Interviewer: The target is ribosomal RNA large subunit methyltransferase H, from Bacillota: MKITLLAVGSLKEEYFRRAAEEYMMRLAPYAEVKIIEIPEYKTTPSASIANLEQALDREGAAIIKSIPKGSVPIALAIEATPQSSLQFASYLGRLRDSGQGQVCFIIGGSHGLSDAAKRACTDKLSFGPLTLPHQLARIILLEQIYRAFKIMRNEPYHK

The starting minibinder is: SKESFIKEILEWAEKIAKLPEEEAKEQFSILLRVFYFAAKRGGEEEDFEEAVKEIIKNFDPSFSIFEKLLEELKNQ

Folding the sequences together gives this model.
Amino acid sequence: MKITLLAVGSLKEEYFRRAAEEYMMRLAPYAEVKIIEIPEYKTTPSASIANLEQALDREGAAIIKSIPKGSVPIALAIEATPQSSLQFASYLGRLRDSGQGQVCFIIGGSHGLSDAAKRACTDKLSFGPLTLPHQLARIILLEQIYRAFKIMRNEPYHK
Amino acid sequence: SKESFIKEILEWAEKIAKLPEEEAKEQFSILLRVFYFAAKRGGEEEDFEEAVKEIIKNFDPSFSIFEKLLEELKNQ
Repeated sequence: MKITLLAVGSLKEEYFRRAAEEYMMRLAPYAEVKIIEIPEYKTTPSASIANLEQALDREGAAIIKSIPKGSVPIALAIEATPQSSLQFASYLGRLRDSGQGQVCFIIGGSHGLSDAAKRACTDKLSFGPLTLPHQLARIILLEQIYRAFKIMRNEPYHK
Repeated sequence: SKESFIKEILEWAEKIAKLPEEEAKEQFSILLRVFYFAAKRGGEEEDFEEAVKEIIKNFDPSFSIFEKLLEELKNQ
């Protein structure tokens, strides 16, 4: 499988960068995984609603342009029904087995995802009812992908 | 930083503790794994253990579940 994480912003905390590196190493035997970072459009703390919407629209446009051609674009969205690790593994397995082995997970920045970016996605995904900071959401997605490959291969969740 | 690391874990532990028990167990497993890998790569396993003990201290009555999770992480 080819998996792209298309994420707004960078990992600013050193411990998140270390976690991401660990998962990239662990995933290498299972899939070709790439991370594409979209620059976060900076706003001030006092930004108007219109300024926030403009920031989201700029981020959304950049996201849409960056979706790999032929990939299945999937948004990480809190409004989606939460998936267990077993459900997510089944979902990825169905994509792989149906010949849709290029997948693009889309993660918004601190202001979320524009409606246009969400509409460009085939599916929406959530791993729980909690609103996650966008950096943590990226790392949890990597963990869930790793769990999914362990489940699909019937391997112990220890490597 | 150590303070930021512990603060992040504790903030998420508070939110997770409000979930139904089975869902809380799954979310804690994910949280602990993510931060353990960060700590391991940075040589900060002792800081991670300290953060987990703080979680157990502040969010028990499910103390045994967190000790079990910590022990499983240490044995991988």

Designer: All structures and outcomes here are computed rather than measured, so read every binding effect as a prediction.

Interviewer: Judge the F35N/E44Q variant: does predicted binding drop?

Designer: Yes, it drops sharply. In the starting design, binder Phe35 rests against target Tyr15 and Phe16, and binder Glu44 forms a salt bridge with target Arg18. The variant cannot be placed reliably. Losing an aromatic ring and a charge could each contribute.

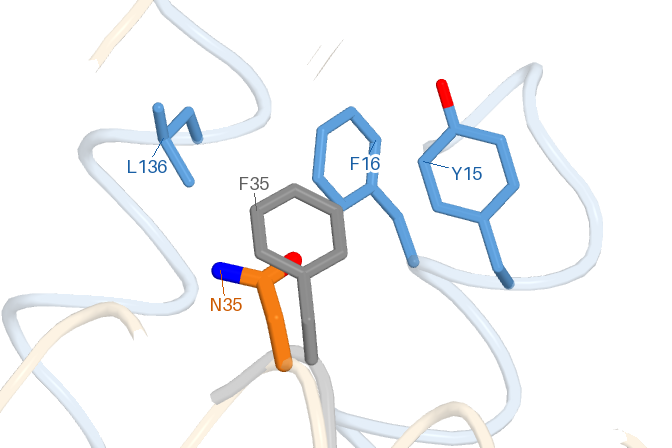
F35N, overlaid on the earlier pose near target Tyr15, Phe16 and Leu136, with the old side chain gray, the new one orange and target residues blue. These views use one predicted model apiece and draw its polar contacts as dashes; the discussion ignores those that don't recur across predictions.

Interviewer: True or false: E8W/I30W/R33W is predicted to outperform the starting design.

Designer: False, it should underperform badly. Originally, binder Glu8 touches target Phe16, binder Ile30 meets target Ile140, and binder Arg33 lies along target Glu143 and Tyr157. No dependable pose emerges with the tryptophans, perhaps because their bulk crowds the interface.

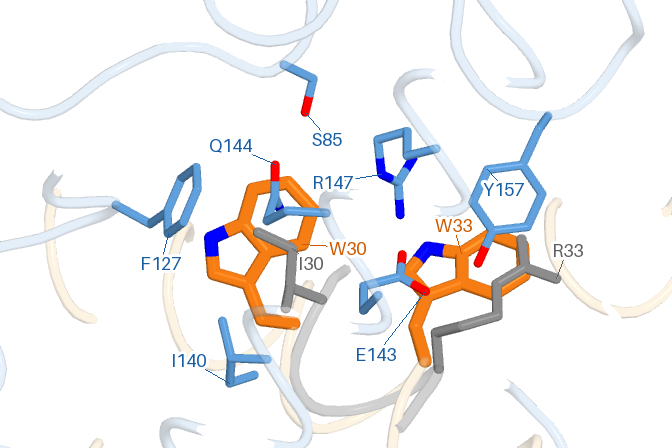
R33W and I30W near target Ile140, Glu143, Arg147 and Tyr157.

Interviewer: What's E23Q/Q76I likely to do to binding?

Designer: Likely enhance it. At the binder's C-terminus, Gln76 only grazes target His158, whereas Ile76 settles against target Tyr157 and hydrogen-bonds through its backbone to target Arg26. Binder Arg33 gains a hydrogen bond to Tyr157's backbone, while binder position 23 eases away from target Pro129. A better anchored tail may explain the gain, though neither substitution is isolated. This variant becomes the template.

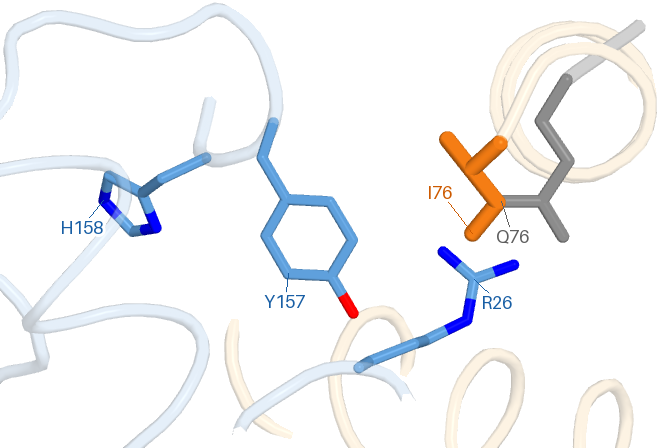
Q76I near target Arg26, Tyr157 and His158.

Interviewer: Sort S1G/W12M/S29I into a bin: stronger binder, weaker binder, or no change.

Designer: Weaker binder, by prediction. Trp12, in the binder's first helix, covers target Leu130, Leu132, Pro133 and Leu136; here Met12 reaches only Leu136. Binder Ile29 lacks the hydroxyl that lets Ser29 hydrogen-bond to target Arg147, and binder Gly1 just brushes target Tyr15. Either loss could matter.

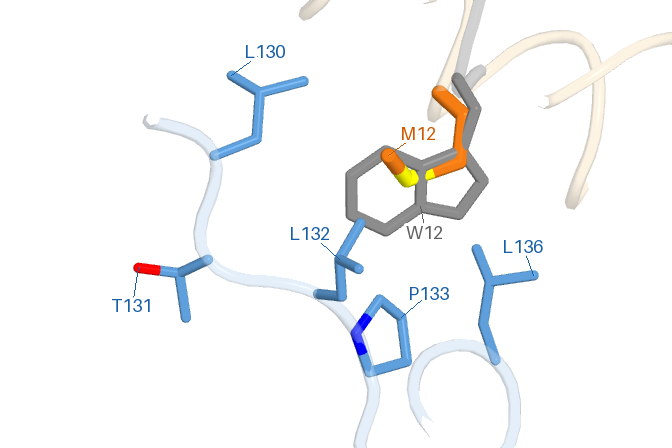
W12M near target Leu130, Leu132, Pro133 and Leu136.

Interviewer: Statement: Q23W/R33I/A38Y would impair recognition of the target. True?

Designer: True, predicted recognition is severely impaired, and the placement is uncertain. Binder Gln23 has little contact to lose, but isoleucine cannot reproduce binder Arg33's side-chain hydrogen bonding. Binder Ala38 sits close against target Tyr15 and Ala19, where a tyrosine may not fit.

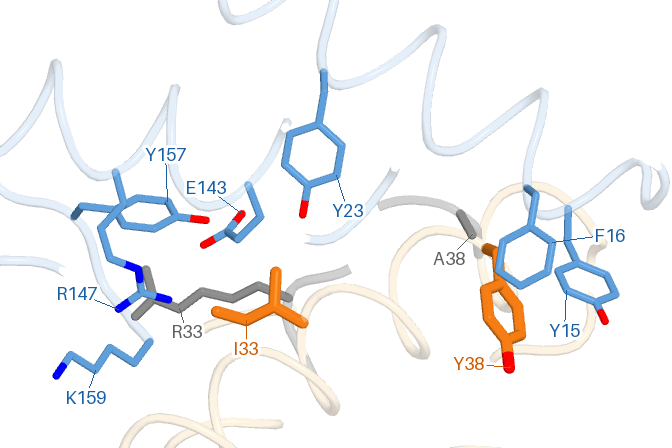
R33I and A38Y near target Tyr15, Phe16, Glu143 and Tyr157.

Interviewer: Give a verdict on K15Q/I56Q: tighter, looser, or same binding?

Designer: About the same, as modeled. Binder Gln15 meets target Leu130 more fully than Lys15 does, but binder Trp12 loses Leu130 and Pro133 while picking up target Ile140. These changes may cancel. Binder position 56 makes no lasting contact either way, and the template stays.

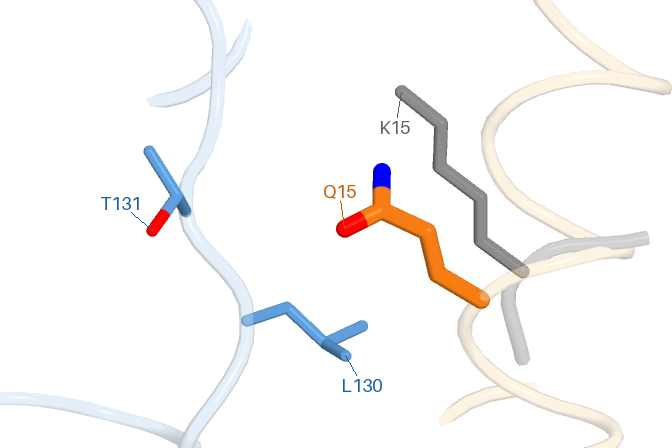
K15Q near target Leu130 and Thr131.

Interviewer: Does predicted binding drop with K15Q/E26R/R33K?

Designer: Yes, it drops. In the binder's second helix, Arg26 loses Glu26's hydrogen bond to the backbone of target Ser85. Binder Lys33 forms a salt bridge with target Glu143 but gives up target Tyr157. The pose shifts, and binder Gln15 finds no stable partner. The new charge pair apparently cannot cover the losses.

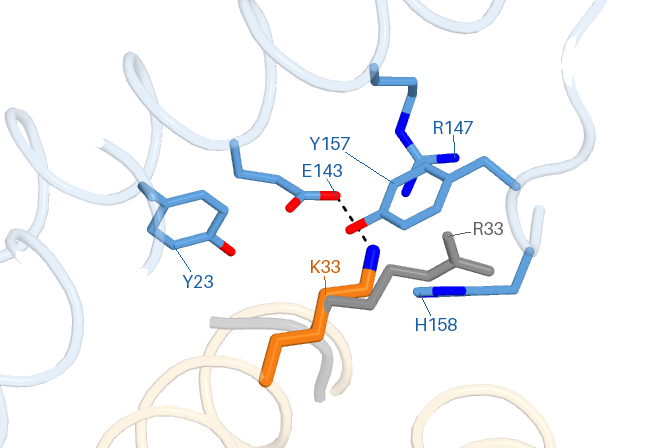
R33K near target Glu143, Arg147 and Tyr157.

Interviewer: Would R33E/K40E beat the template in predicted binding?

Designer: No, it would fall far short, with no trustworthy pose. In the template, binder Arg33 and Lys40 sit near target Arg147 and Arg26, respectively, so reversing their charges could relieve repulsion. But position 33 also adjoins target Glu143, which would probably repel a glutamate.

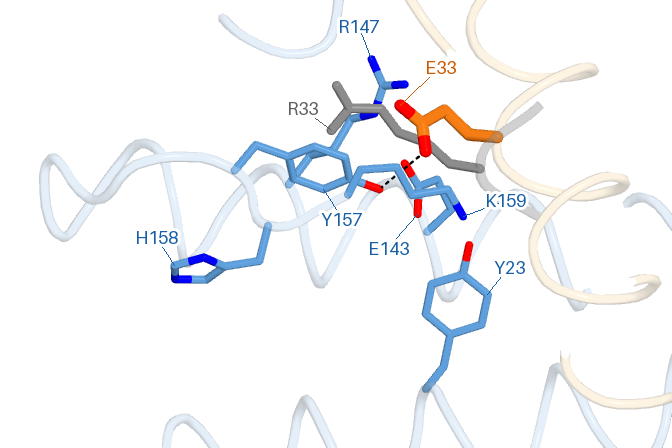
R33E near target Glu143, Arg147 and Tyr157.

Interviewer: What's the likely effect of R33K/R41Q?

Designer: Likely much diminished binding. Binder Lys33 again pairs with target Glu143 and loses Tyr157. Further along that helix, binder Arg41 forms salt bridges with target Glu21 and Glu22; neutral Gln41 still touches target Arg18 and Glu21 but has no charge to offer. Both arginines may be doing work their replacements cannot.

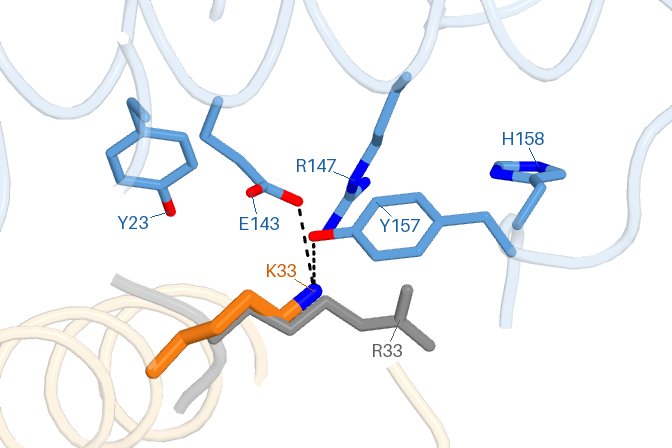
R33K near target Tyr23, Glu143 and Tyr157.

Interviewer: Where does F37K/R41Y belong: stronger, weaker, or unchanged?

Designer: Much weaker, in the prediction. Binder Phe37 lies against target Glu22, Tyr23, Arg26 and Tyr157. Lys37 keeps Tyr23 but brings a positive charge near Arg26. Binder Tyr41 hydrogen-bonds to Glu22 and touches target Tyr15, Arg18 and Ala19, yet the salt bridges are gone. Both packing and charge matching seem to suffer.

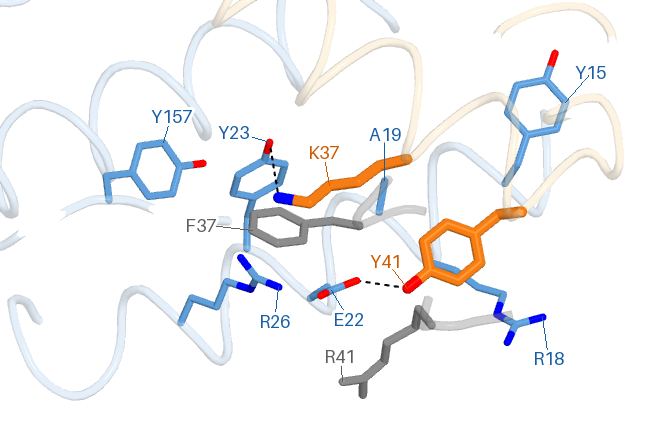
F37K and R41Y near target Arg18, Glu22, Tyr23 and Arg26.

Interviewer: R41M/E44Q would impair recognition. True?

Designer: True, it is expected to. Binder Met41 keeps contact with target Arg18 and Glu22 but cannot form salt bridges. Binder Gln44 exchanges the bridge to Arg18 for a glancing touch on target Tyr15. Every replacement of Arg41 so far removes its charge and accompanies a decline, which suggests the charge matters.

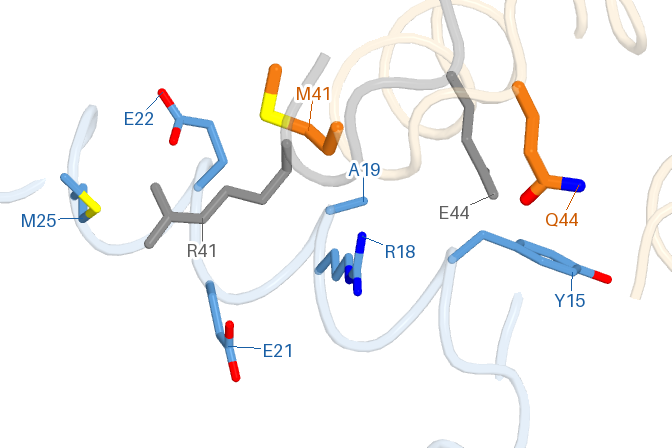
R41M and E44Q near target Tyr15, Arg18, Glu21 and Glu22.

Interviewer: Your verdict on K15Q/I30V/E44M: tighter, looser, or the same?

Designer: Tighter, as computed. Binder Gln15 leans on target Leu130, and the smaller binder Val30 keeps its contact with target Ile140. Binder Met44 only skims target Tyr15, so the salt bridge to target Arg18 appears dispensable. The contacts don't clearly explain the gain. All three substitutions enter the template.

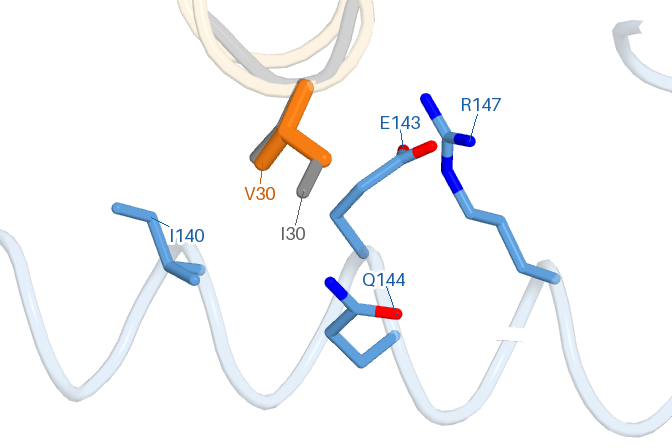
I30V near target Ile140, Glu143 and Gln144.

Interviewer: Judge W12M/G42T: does predicted binding drop?

Designer: No, it climbs substantially. Binder Gly42 scarcely reaches target Arg18, whereas Thr42 supplies a side chain that nestles against target Glu14, Tyr15 and Arg18. Binder Met12 gives up target Pro133 but this time holds Leu130, Leu132 and Leu136. Nearby, binder Gln15 hydrogen-bonds to the backbone of target Thr131, and binder Ile16 meets Leu130.

Flexible methionine may let the first helix settle against that loop. W12M also appears in an earlier, poorer variant, so its effect may depend on context, or Thr42 may supply the gain. This is the new template.

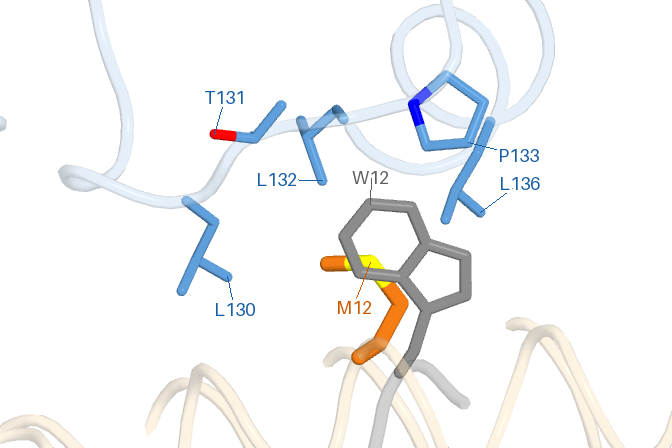
W12M near target Leu130, Thr131, Leu132 and Leu136.

Interviewer: True or false: S29I/L31H should outperform the template.

Designer: False, it is predicted to do far worse. Binder Ile29 loses Ser29's hydrogen bonds to target Arg147. Binder Leu31 has no regular target partner, while His31 reaches target Leu130, Leu132 and Ile140, and binder Met12 loses its leucine contacts. A polar ring may be displacing a better occupant of this hydrophobic patch.

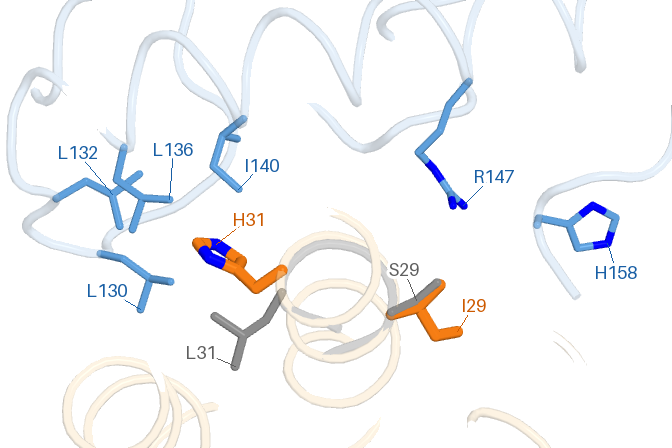
L31H and S29I near target Leu130, Leu132, Ile140 and Arg147.

Interviewer: What's S29I/I76E likely to do to binding?

Designer: Likely diminish it greatly. Binder Ile29 touches target Lys159 instead of bonding to Arg147. Binder Glu76 hydrogen-bonds to target His158 but abandons Ile76's hold on target Arg26 and Tyr157. Binder Met12 also slips off target Leu130 and Leu132, so the disturbance seems to spread across the interface.

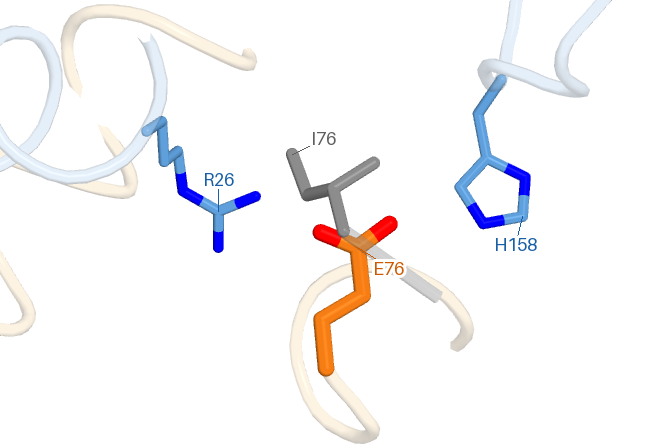
I76E near target Arg26 and His158, with the old binder overlaid on the new pose.

Interviewer: Sort Q15T/R33V: stronger binder, weaker binder, or no change?

Designer: A far weaker binder is predicted, without a credible pose. Threonine may be too short to reproduce binder Gln15's bond to target Thr131. Valine has neither the reach nor the polar tip that binder Arg33 brings to target Glu143 and Tyr157.

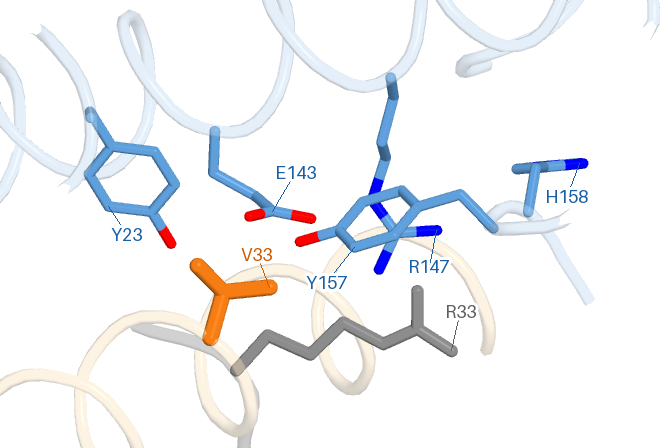
R33V, overlaid on the earlier pose near target Glu143, Arg147 and Tyr157.

Interviewer: Statement: S1G/F37Y/F63G would impair recognition. True?

Designer: True, modeled recognition declines. Binder Tyr37 keeps the ring's contacts and adds a hydrogen bond to target Arg26, while binder Ile76 loses both Arg26 and Tyr157. The new hydroxyl may compete with the tail. Binder Gly1 gains a backbone bond to target Glu13. Binder position 63 stays off the target, though glycine there could loosen the fold.

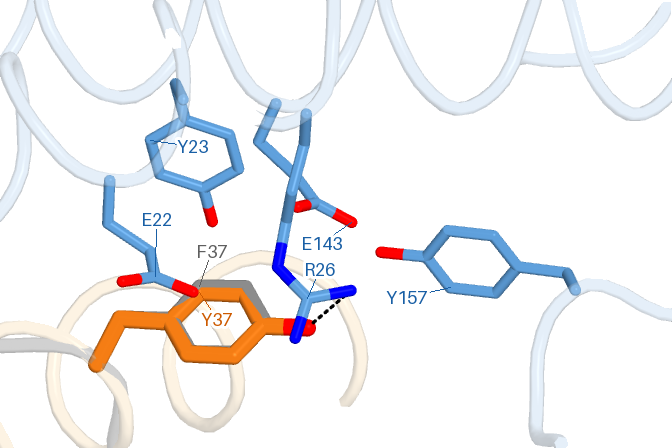
F37Y near target Glu22, Tyr23, Arg26 and Tyr157.

Interviewer: And S29I/L69F: tighter, looser, or the same?

Designer: Looser, by prediction. Binder Ile29 retains only faint contact with target Arg147, and binder Ile76 loses target Tyr157. Position 69, in the binder's fourth helix, has no persistent target contact as leucine or phenylalanine. Every variant containing S29I fares worse, which points to serine's hydrogen bonding, although that substitution never appears alone.

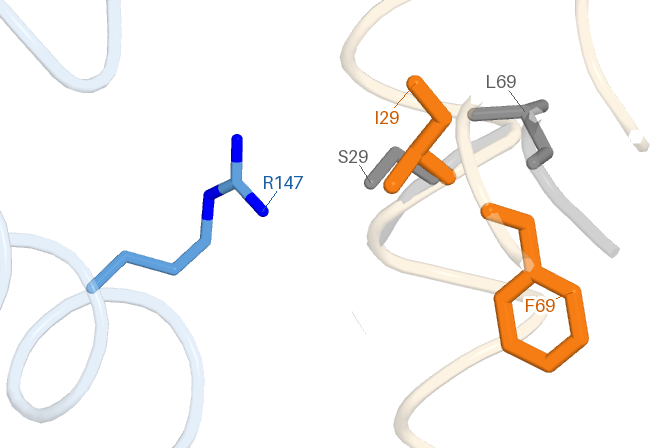
S29I and L69F, with target Arg147.

Interviewer: Which design comes out best overall?

Designer: The template carrying W12M/K15Q/E23Q/I30V/G42T/E44M/Q76I. It is predicted to bind far better than the starting design, with a confidently modeled interface. Its sequence is: SKESFIKEILEMAEQIAKLPEEQAKEQFSVLLRVFYFAAKRTGMEEDFEEAVKEIIKNFDPSFSIFEKLLEELKNI

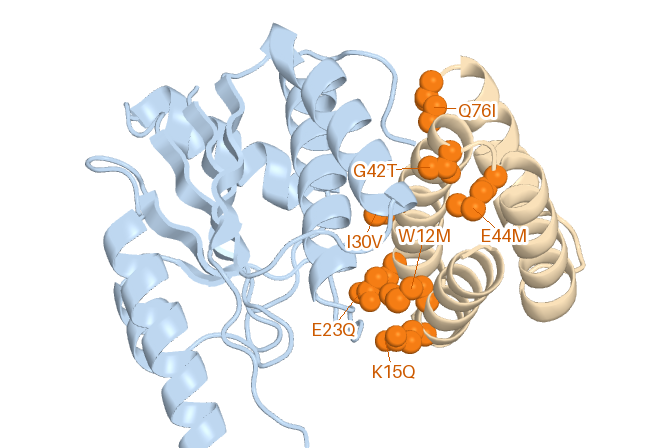
The whole final complex, with the target pale blue, the binder pale orange and side chains that differ from the start as orange spheres.

Interviewer: What does this target want from a binder?

Designer: The predictions favor moderately sized hydrophobic side chains against its nonpolar surface: binder Met12 and Ile16 at the leucine patch around target Leu130, and binder Val30 and Val34 at target Ile140. They favor phenylalanine at binder positions 35 and 37, facing target Phe16 and Tyr23, and small residues, binder Ala38 and Thr42, beside target Tyr15.

Among polar contacts, they favor binder Arg33 at target Glu143 and Tyr157, binder Arg41 at target Glu21 and Glu22, and binder Ser29 at target Arg147. Binder Gln15 and Glu26 bond to the backbone of target Thr131 and Ser85, while binder Ile76 anchors the tail at target Tyr157 and Arg26.

They disfavor replacing either arginine or Ser29, adding large rings at binder positions 30 or 38, and putting histidine into the leucine patch. Since substitutions come in groups, these preferences are inferences, but several variants suggest avoiding a new contact that costs an established one.